Side-chain variants of a minibinder against a Pseudomonas antibiotic biosynthesis monooxygenase

The site on this Pseudomonas antibiotic biosynthesis monooxygenase posed a mixed chemical problem. Its helices and strands presented leucine and aromatic side chains, which favor burial, beside charged side chains and backbone groups, which need water or polar partners. An 87-residue helical minibinder had to accommodate both.

Target sequence: MTLSPTFTSLASLRARNGRSEELGERLLALVEPARRIEGCISHEVLRAPDDPDLWLLQGCWANQAALEHYCDGTCGQCLADVLQGTLVLEARYFTDHA

Starting binder sequence: NNKKLPLNPLLIGFYMQRINQIRDRGYEKLVPEKVEEFKRLIEEAKTGKFTKKEAKEIKERLVEVLEEIFKNDPEAMKSVESLRKLI

Backbone model:
């Protein structure tokens, strides 16, 4: 890979005590639908190696339209529902919507 | 050029998640009027449509209210700083 992707998404989600495995299952279920968006280069769920309660949801997108489809569409709404539910203690920002 | 669009539902999810943080840290009792203002702004953001300029303005206002709520709470302020970068 000689060039960086032009558009990225990153969410950092900390599970409430005792809810980390359930959070991971919910986030993992979001991956395949996101990967089907045209222009998705990658979309992955990672558990932080030193923090079993911390989850990272990362995406790389070929263009702004693909990132917008992710954020504005069904996948974005599904993640928003997780954020508003009882599994998440704290969540932090998407890093690129340009 | 002045087309009005709903705000990004995922971004709204991140703002709404801050209500948990406010509650967990006791700010509903400490600054109830500011917390009420934040909740009203979230409802406006969820239901409204905005030009590009208006979207920036409401995102700025949401972050400003959070900064007022968390002004003496540097740990909570870290999450607000990430939202400011999304304006």
């Amino acid at each position: 890979m000689t060039l960086s992707p032009t558009f990225t998404s990153l969410a950092s989600l900390r599970a409430r005590n005792g809810r980390s495995e359930e959070l991971g299952e919910r986030l993992l279920a979001l991956v395949e639908p996101a990967r089907r968006i045209e222009g998705c280069i990658s979309h992955e769920v990672l558990r932080a190696p030193d923090d079993p309660d911390l989850w990272l949801l990362q995406g790389c997108w070929a263009n702004q339209a693909a990132l917008e489809h992710y954020c504005d569409g069904t996948c974005g709404q599904c993640l928003a529902d997780v954020l508003q539910g009882t599994l998440v203690l704290e969540a932090r920002y998407f890093t690129d919507h340009a | 050029n002045n087309k009005k669009l709903p705000l990004n539902p995922l971004l709204i999810g991140f703002y709404m998640q801050r209500i948990n943080q406010i509650r967990d840290r006791g700010y509903e009792k400490l600054v109830p009027e500011k917390v009420e203002e934040f909740k009203r702004l979230i409802e406006e953001a969820k239901t409204g449509k905005f030009t590009k300029k208006e979207a920036k303005e409401i995102k700025e206002r949401l972050v400003e209210v959070l900064e007022e709520i968390f002004k003496n709470d540097p740990e909570a302020m870290k999450s607000v700083e990430s939202l400011r970068k999304l304006i």

All structures and binding changes were computed from predicted interfaces, and none was measured. Each candidate carried one binder mutation and was compared with the baseline, the best design up to that point.

F14→W enlarged a helix 1 residue that lay against target L83, A91, R92 and Y93. The variant was predicted to bind far less tightly than the baseline. No reliable pose emerged, possibly because the indole was too bulky for the space between the target's helix and strand.

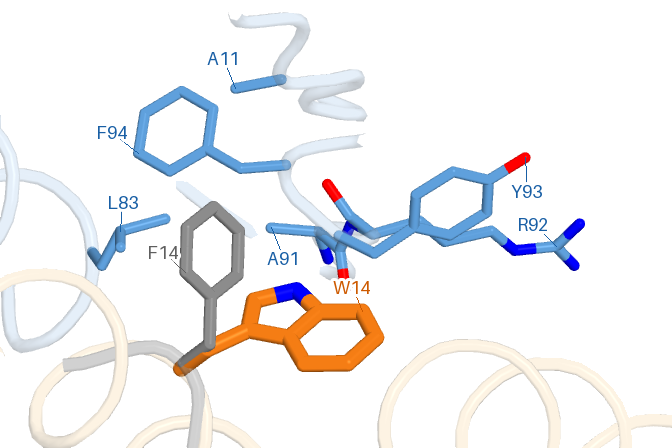
F14→W overlaid on the earlier pose near target L83, A91 and Y93, with the old side chain gray, the new one orange and target residues blue. These views use one predicted model apiece and draw its polar contacts as dashes; the description keeps to bonds found in a majority of the models.

L86→M replaced a helix 4 leucine that rested on target Y93. Predicted affinity decreased. Methionine still reached Y93, so the contacts did not explain the loss, although a more flexible chain may cost more to hold in place.

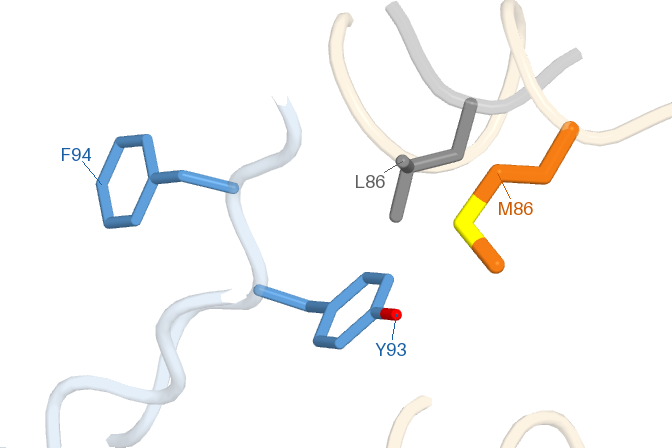
L86→M beside target Y93 and F94.

N20→Q lengthened a helix 1 amide that grazed target R16, L83, G85 and V88. The model estimated that binding was greatly diminished. It could not place the binder with confidence, suggesting little room for an extra methylene despite the light original contacts.

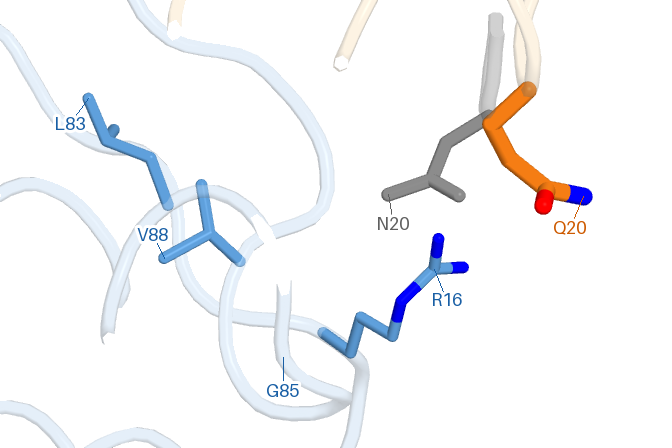
N20→Q among target R16, L83, G85 and V88.

G13→F added a ring where helix 1 skimmed target A80, L83 and Q84. The modelled complex was much weaker than the baseline and had no well-defined arrangement. Glycine, having no side chain, probably allowed a close approach of the two helices that the ring obstructed.

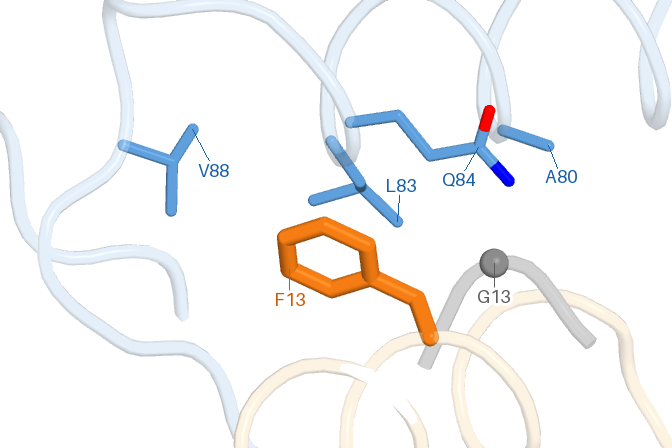
G13→F facing target A80, L83 and Q84.

S79→T added a methyl group to a helix 4 serine in marginal contact with target E90. Computed affinity was roughly maintained, and serine stayed. Threonine settled against target E90 and R92, but these contacts with flexible, charged side chains apparently offered little net benefit.

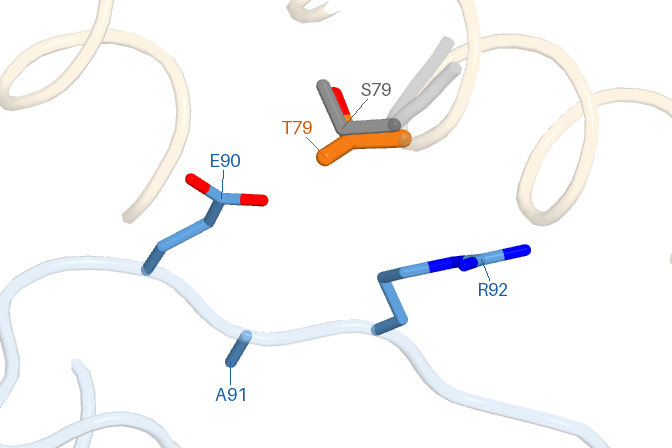
S79→T near target E90, A91 and R92.

Q17→Y replaced a helix 1 glutamine that contacted target L83 and E90 and hydrogen-bonded to the backbone of V88, L89 and A91. Estimated binding fell sharply, with no dependable pose. Tyrosine probably could not reproduce the amide's hydrogen-bond geometry in the available space.

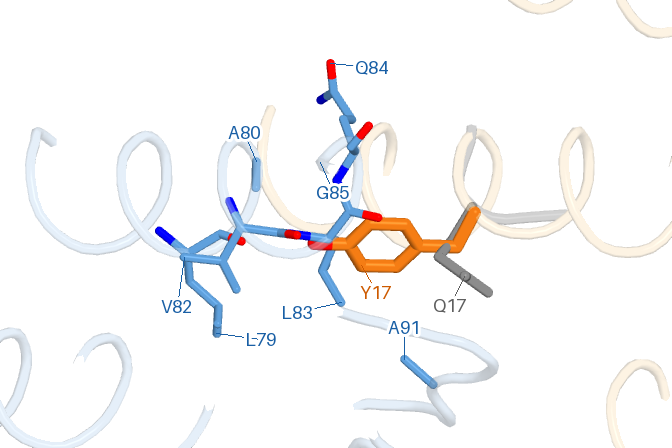
Q17→Y overlaid on the earlier pose near target L83, Q84 and A91.

N8→P altered the loop residue just before helix 1, which touched target C71. The variant was predicted to bind more tightly and became the baseline. Proline kept that contact, while binder L10 gained packing against target Y70 and a backbone-to-backbone hydrogen bond with C71. Proline's restricted backbone may have steadied the start of the helix.

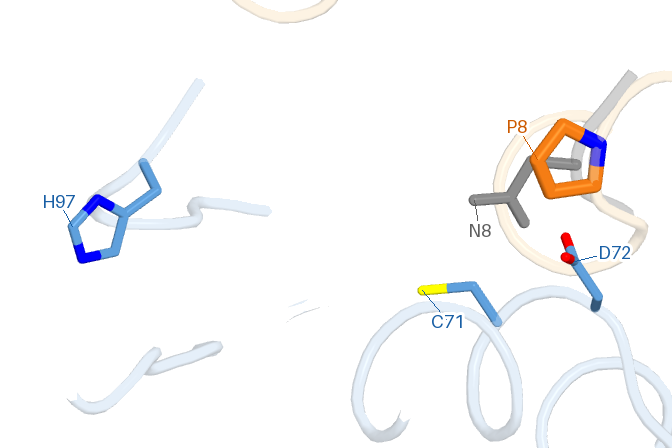
N8→P near target C71, D72 and H97.

F14→L put a smaller, aliphatic residue in place of the ring lying on target L83, A91, R92 and Y93. Predicted affinity increased, and the mutation was carried forward with P8. Leucine retained only the L83 and Y93 contacts. Together with the tryptophan result, this suggested that fit mattered more here than bulk.

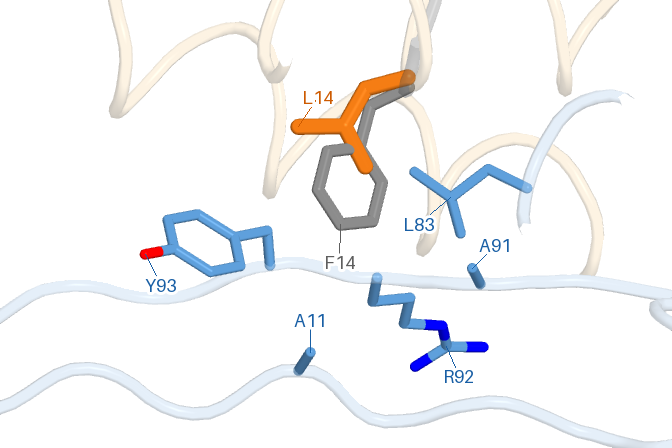
F14→L among target L83, A91, R92 and Y93.

D24→K reversed the charge of a helix 1 residue that formed a salt bridge with target R16. The model estimated a large loss of binding and found no convincing pose. Lysine presumably turned an attraction to the arginine into repulsion.

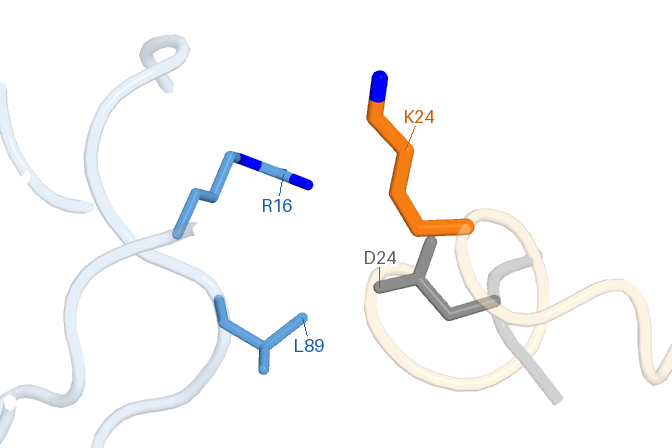
D24→K beside target R16 and L89.

E75→D shortened an acidic helix 4 residue that had no persistent target contact. The modelled complex was about as tight as the baseline, which was retained. Aspartate only brushed target E90, consistent with a peripheral position.

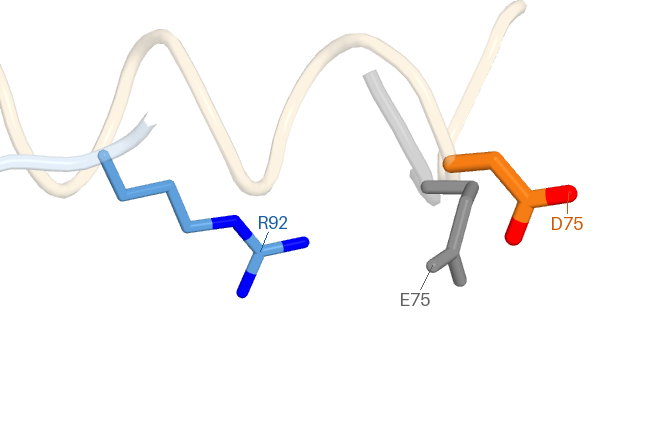
E75→D near target R92.

R23→D reversed a helix 1 charge that lay near target R16 in the starting design but made no stable contact. Computed affinity was essentially maintained, and the mutation was not kept. Aspartate found no steady partner either, and binder L10 lost its backbone hydrogen bond to target C71. Any relief of repulsion was apparently small or offset.

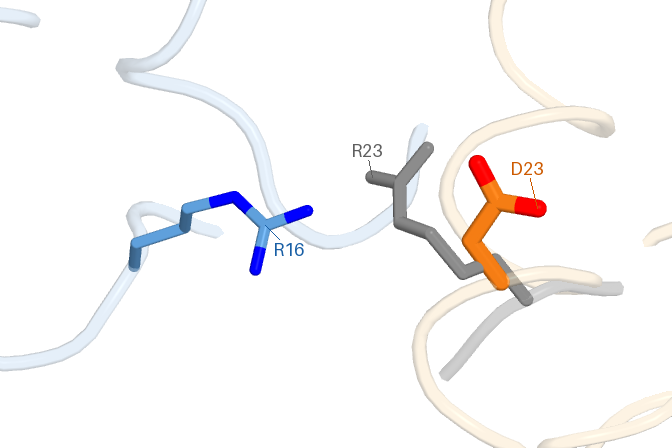
R23→D near target R16.

G13→W placed the largest side chain at the glycine that lightly met target A80, L83 and Q84. Estimated binding dropped steeply, and the binder's placement was uncertain. As with phenylalanine, crowding against the target helix was the likely cause.

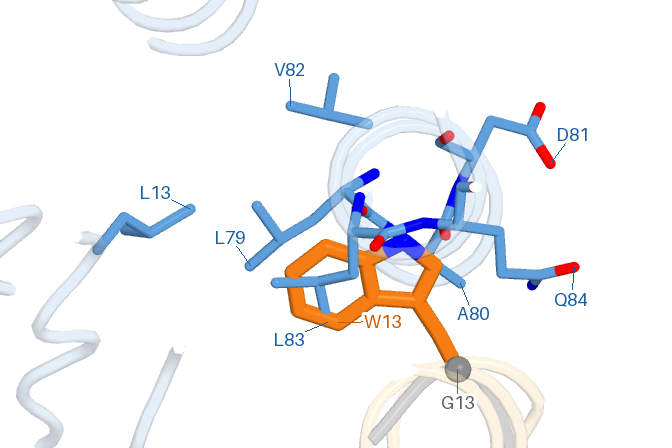
G13→W overlaid on the earlier pose near target A80, L83 and Q84.

L10→A truncated a helix 1 leucine that nestled among target Y70, C71, G76, L79 and Y93 and shared a backbone hydrogen bond with C71. The variant was predicted to bind far less tightly than the baseline. No trustworthy pose remained, probably because alanine left this largely hydrophobic pocket unfilled.

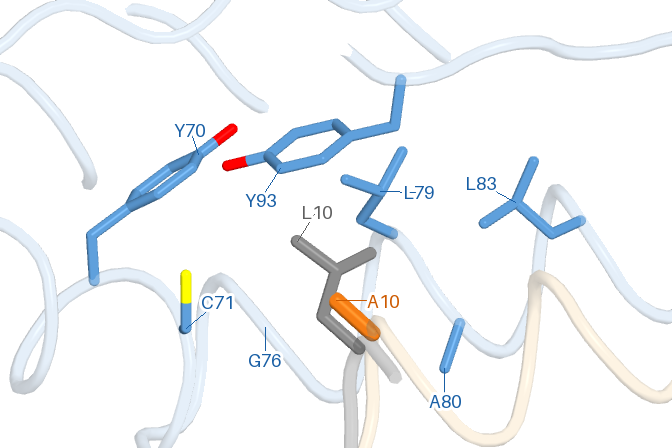
L10→A among target Y70, C71, G76, L79 and Y93.

L10→Y introduced a phenol ring into the same pocket. Predicted affinity decreased greatly. Tyrosine touched only target C71 and Y93, without the backbone hydrogen bond. Binder L14 gained contact with target A91, but binder P8 and S82 lost their contacts with target C71 and F94, respectively. The ring seemed to shift the binder, implying that the pocket selected for shape as well as size.

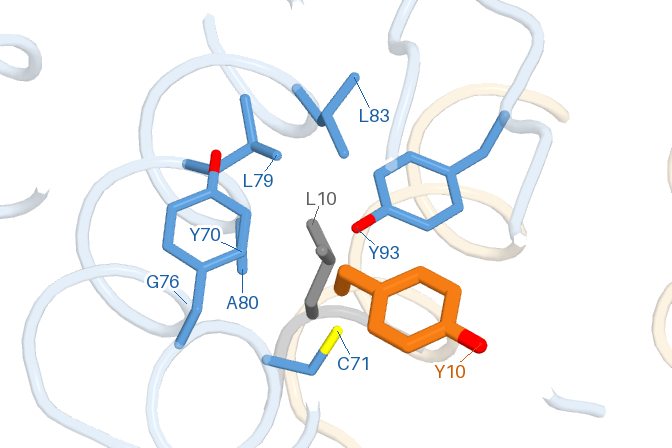
L10→Y among target Y70, C71, G76, L79 and Y93.

Q17→E exchanged amide for carboxylate at a residue that, in this baseline, contacted target L83 and E90 and hydrogen-bonded to the L89 backbone. The model estimated that binding was severely diminished. Glutamate preserved the packing but lost the hydrogen bond. Its inability to donate to a backbone carbonyl, and its charge beside target E90, were plausible causes.

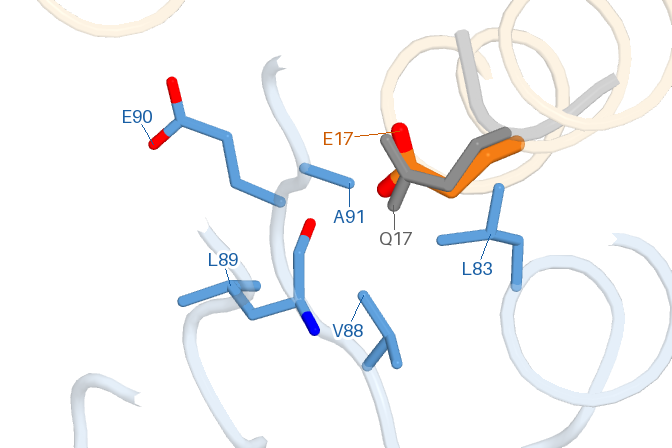
Q17→E beside target L83, L89 and E90.

Q21→V put a compact hydrophobic residue at a helix 1 position that scarcely reached target E90. The modelled complex was tighter, and V21 joined the baseline. Valine only grazed target L89 and E90, but E90 gained a salt bridge with binder R18 and a hydrogen bond with binder S79. The benefit may have been indirect, with removal of the glutamine freeing E90 for these partners.

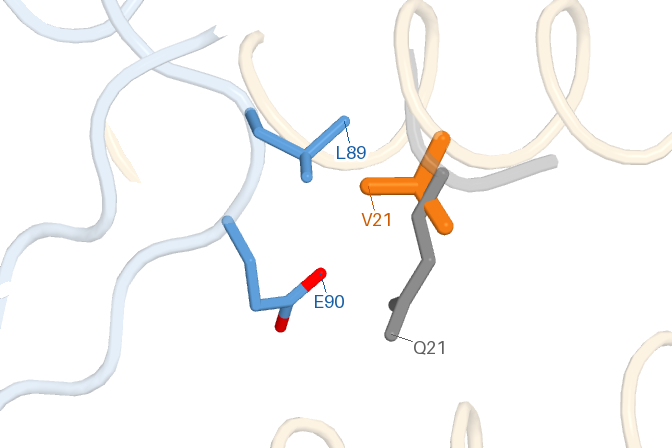
Q21→V beside target L89 and E90.

L86→V shortened the helix 4 leucine resting on target Y93. Computed affinity decreased. Valine still met Y93, but target E90 lost its links to binder R18 and S79. A residue branched at the β-carbon may have changed how helix 4 sat on the strand.

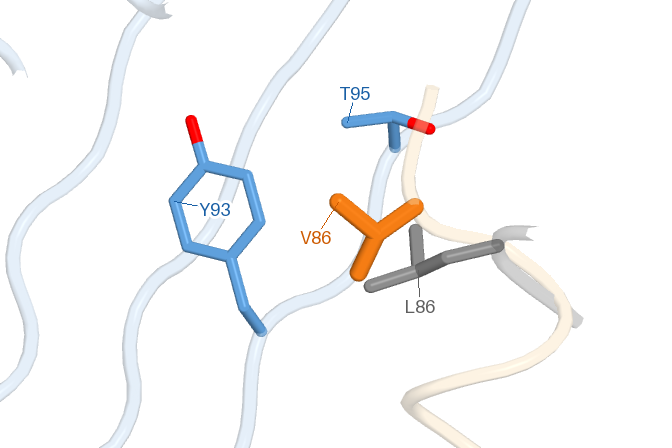
L86→V near target Y93 and T95.

L86→I kept the size of the leucine on target Y93 but moved its branch point. The model estimated that this diminished binding. Isoleucine lost Y93 and only brushed target T95, and the salt bridge from binder R18 to target E90 disappeared. Alongside methionine and valine, this pointed to a preference for leucine's particular shape.

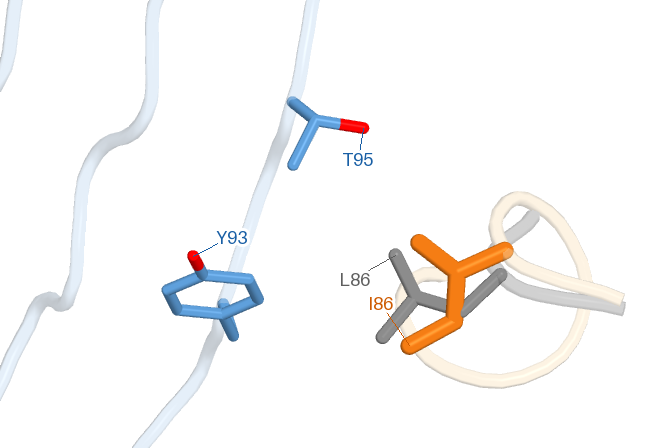
L86→I near target Y93 and T95.

The best design overall was N8→P/F14→L/Q21→V. It had a confidently modelled interface and was predicted to bind far more tightly than the starting design.

Final binder sequence: NNKKLPLPPLLIGLYMQRINVIRDRGYEKLVPEKVEEFKRLIEEAKTGKFTKKEAKEIKERLVEVLEEIFKNDPEAMKSVESLRKLI

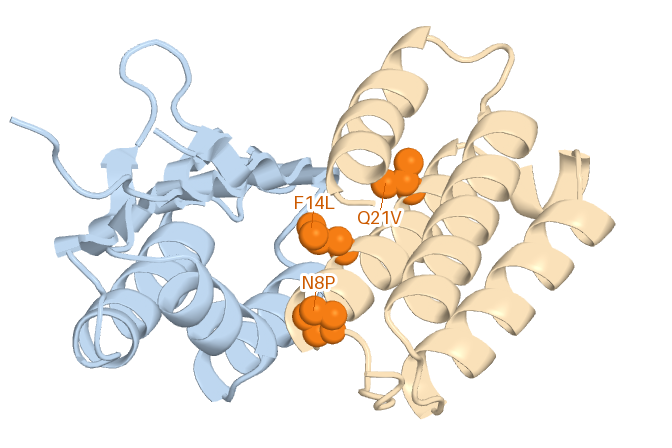
The final complex, with the target pale blue, the binder pale orange and the N8→P/F14→L/Q21→V side chains as orange spheres.

The predictions favored an interface carried mainly by binder helix 1, preceded by proline at position 8 and supported by helix 4. Leucine was the best residue tried at binder position 10, against target C71, G76, L79 and Y93; at 14, against target L83 and Y93; and at 86, also against Y93. The favored polar groups were an amide at binder position 17 for the target L89 backbone and an acid at 24 for target R16. Valine at 21 was preferred, apparently because it let binder R18 and S79 engage target E90.

The predictions disfavored aromatic residues at binder positions 10, 13, 14 and 17, with glycine preferred at 13. They also argued against truncating binder L10, placing an acid at 17, reversing the charge at 24, or lengthening N20, which hydrogen-bonded to the target Q84 backbone in the final model. The mutations tried at binder positions 23, 75 and 79 made little difference to predicted binding.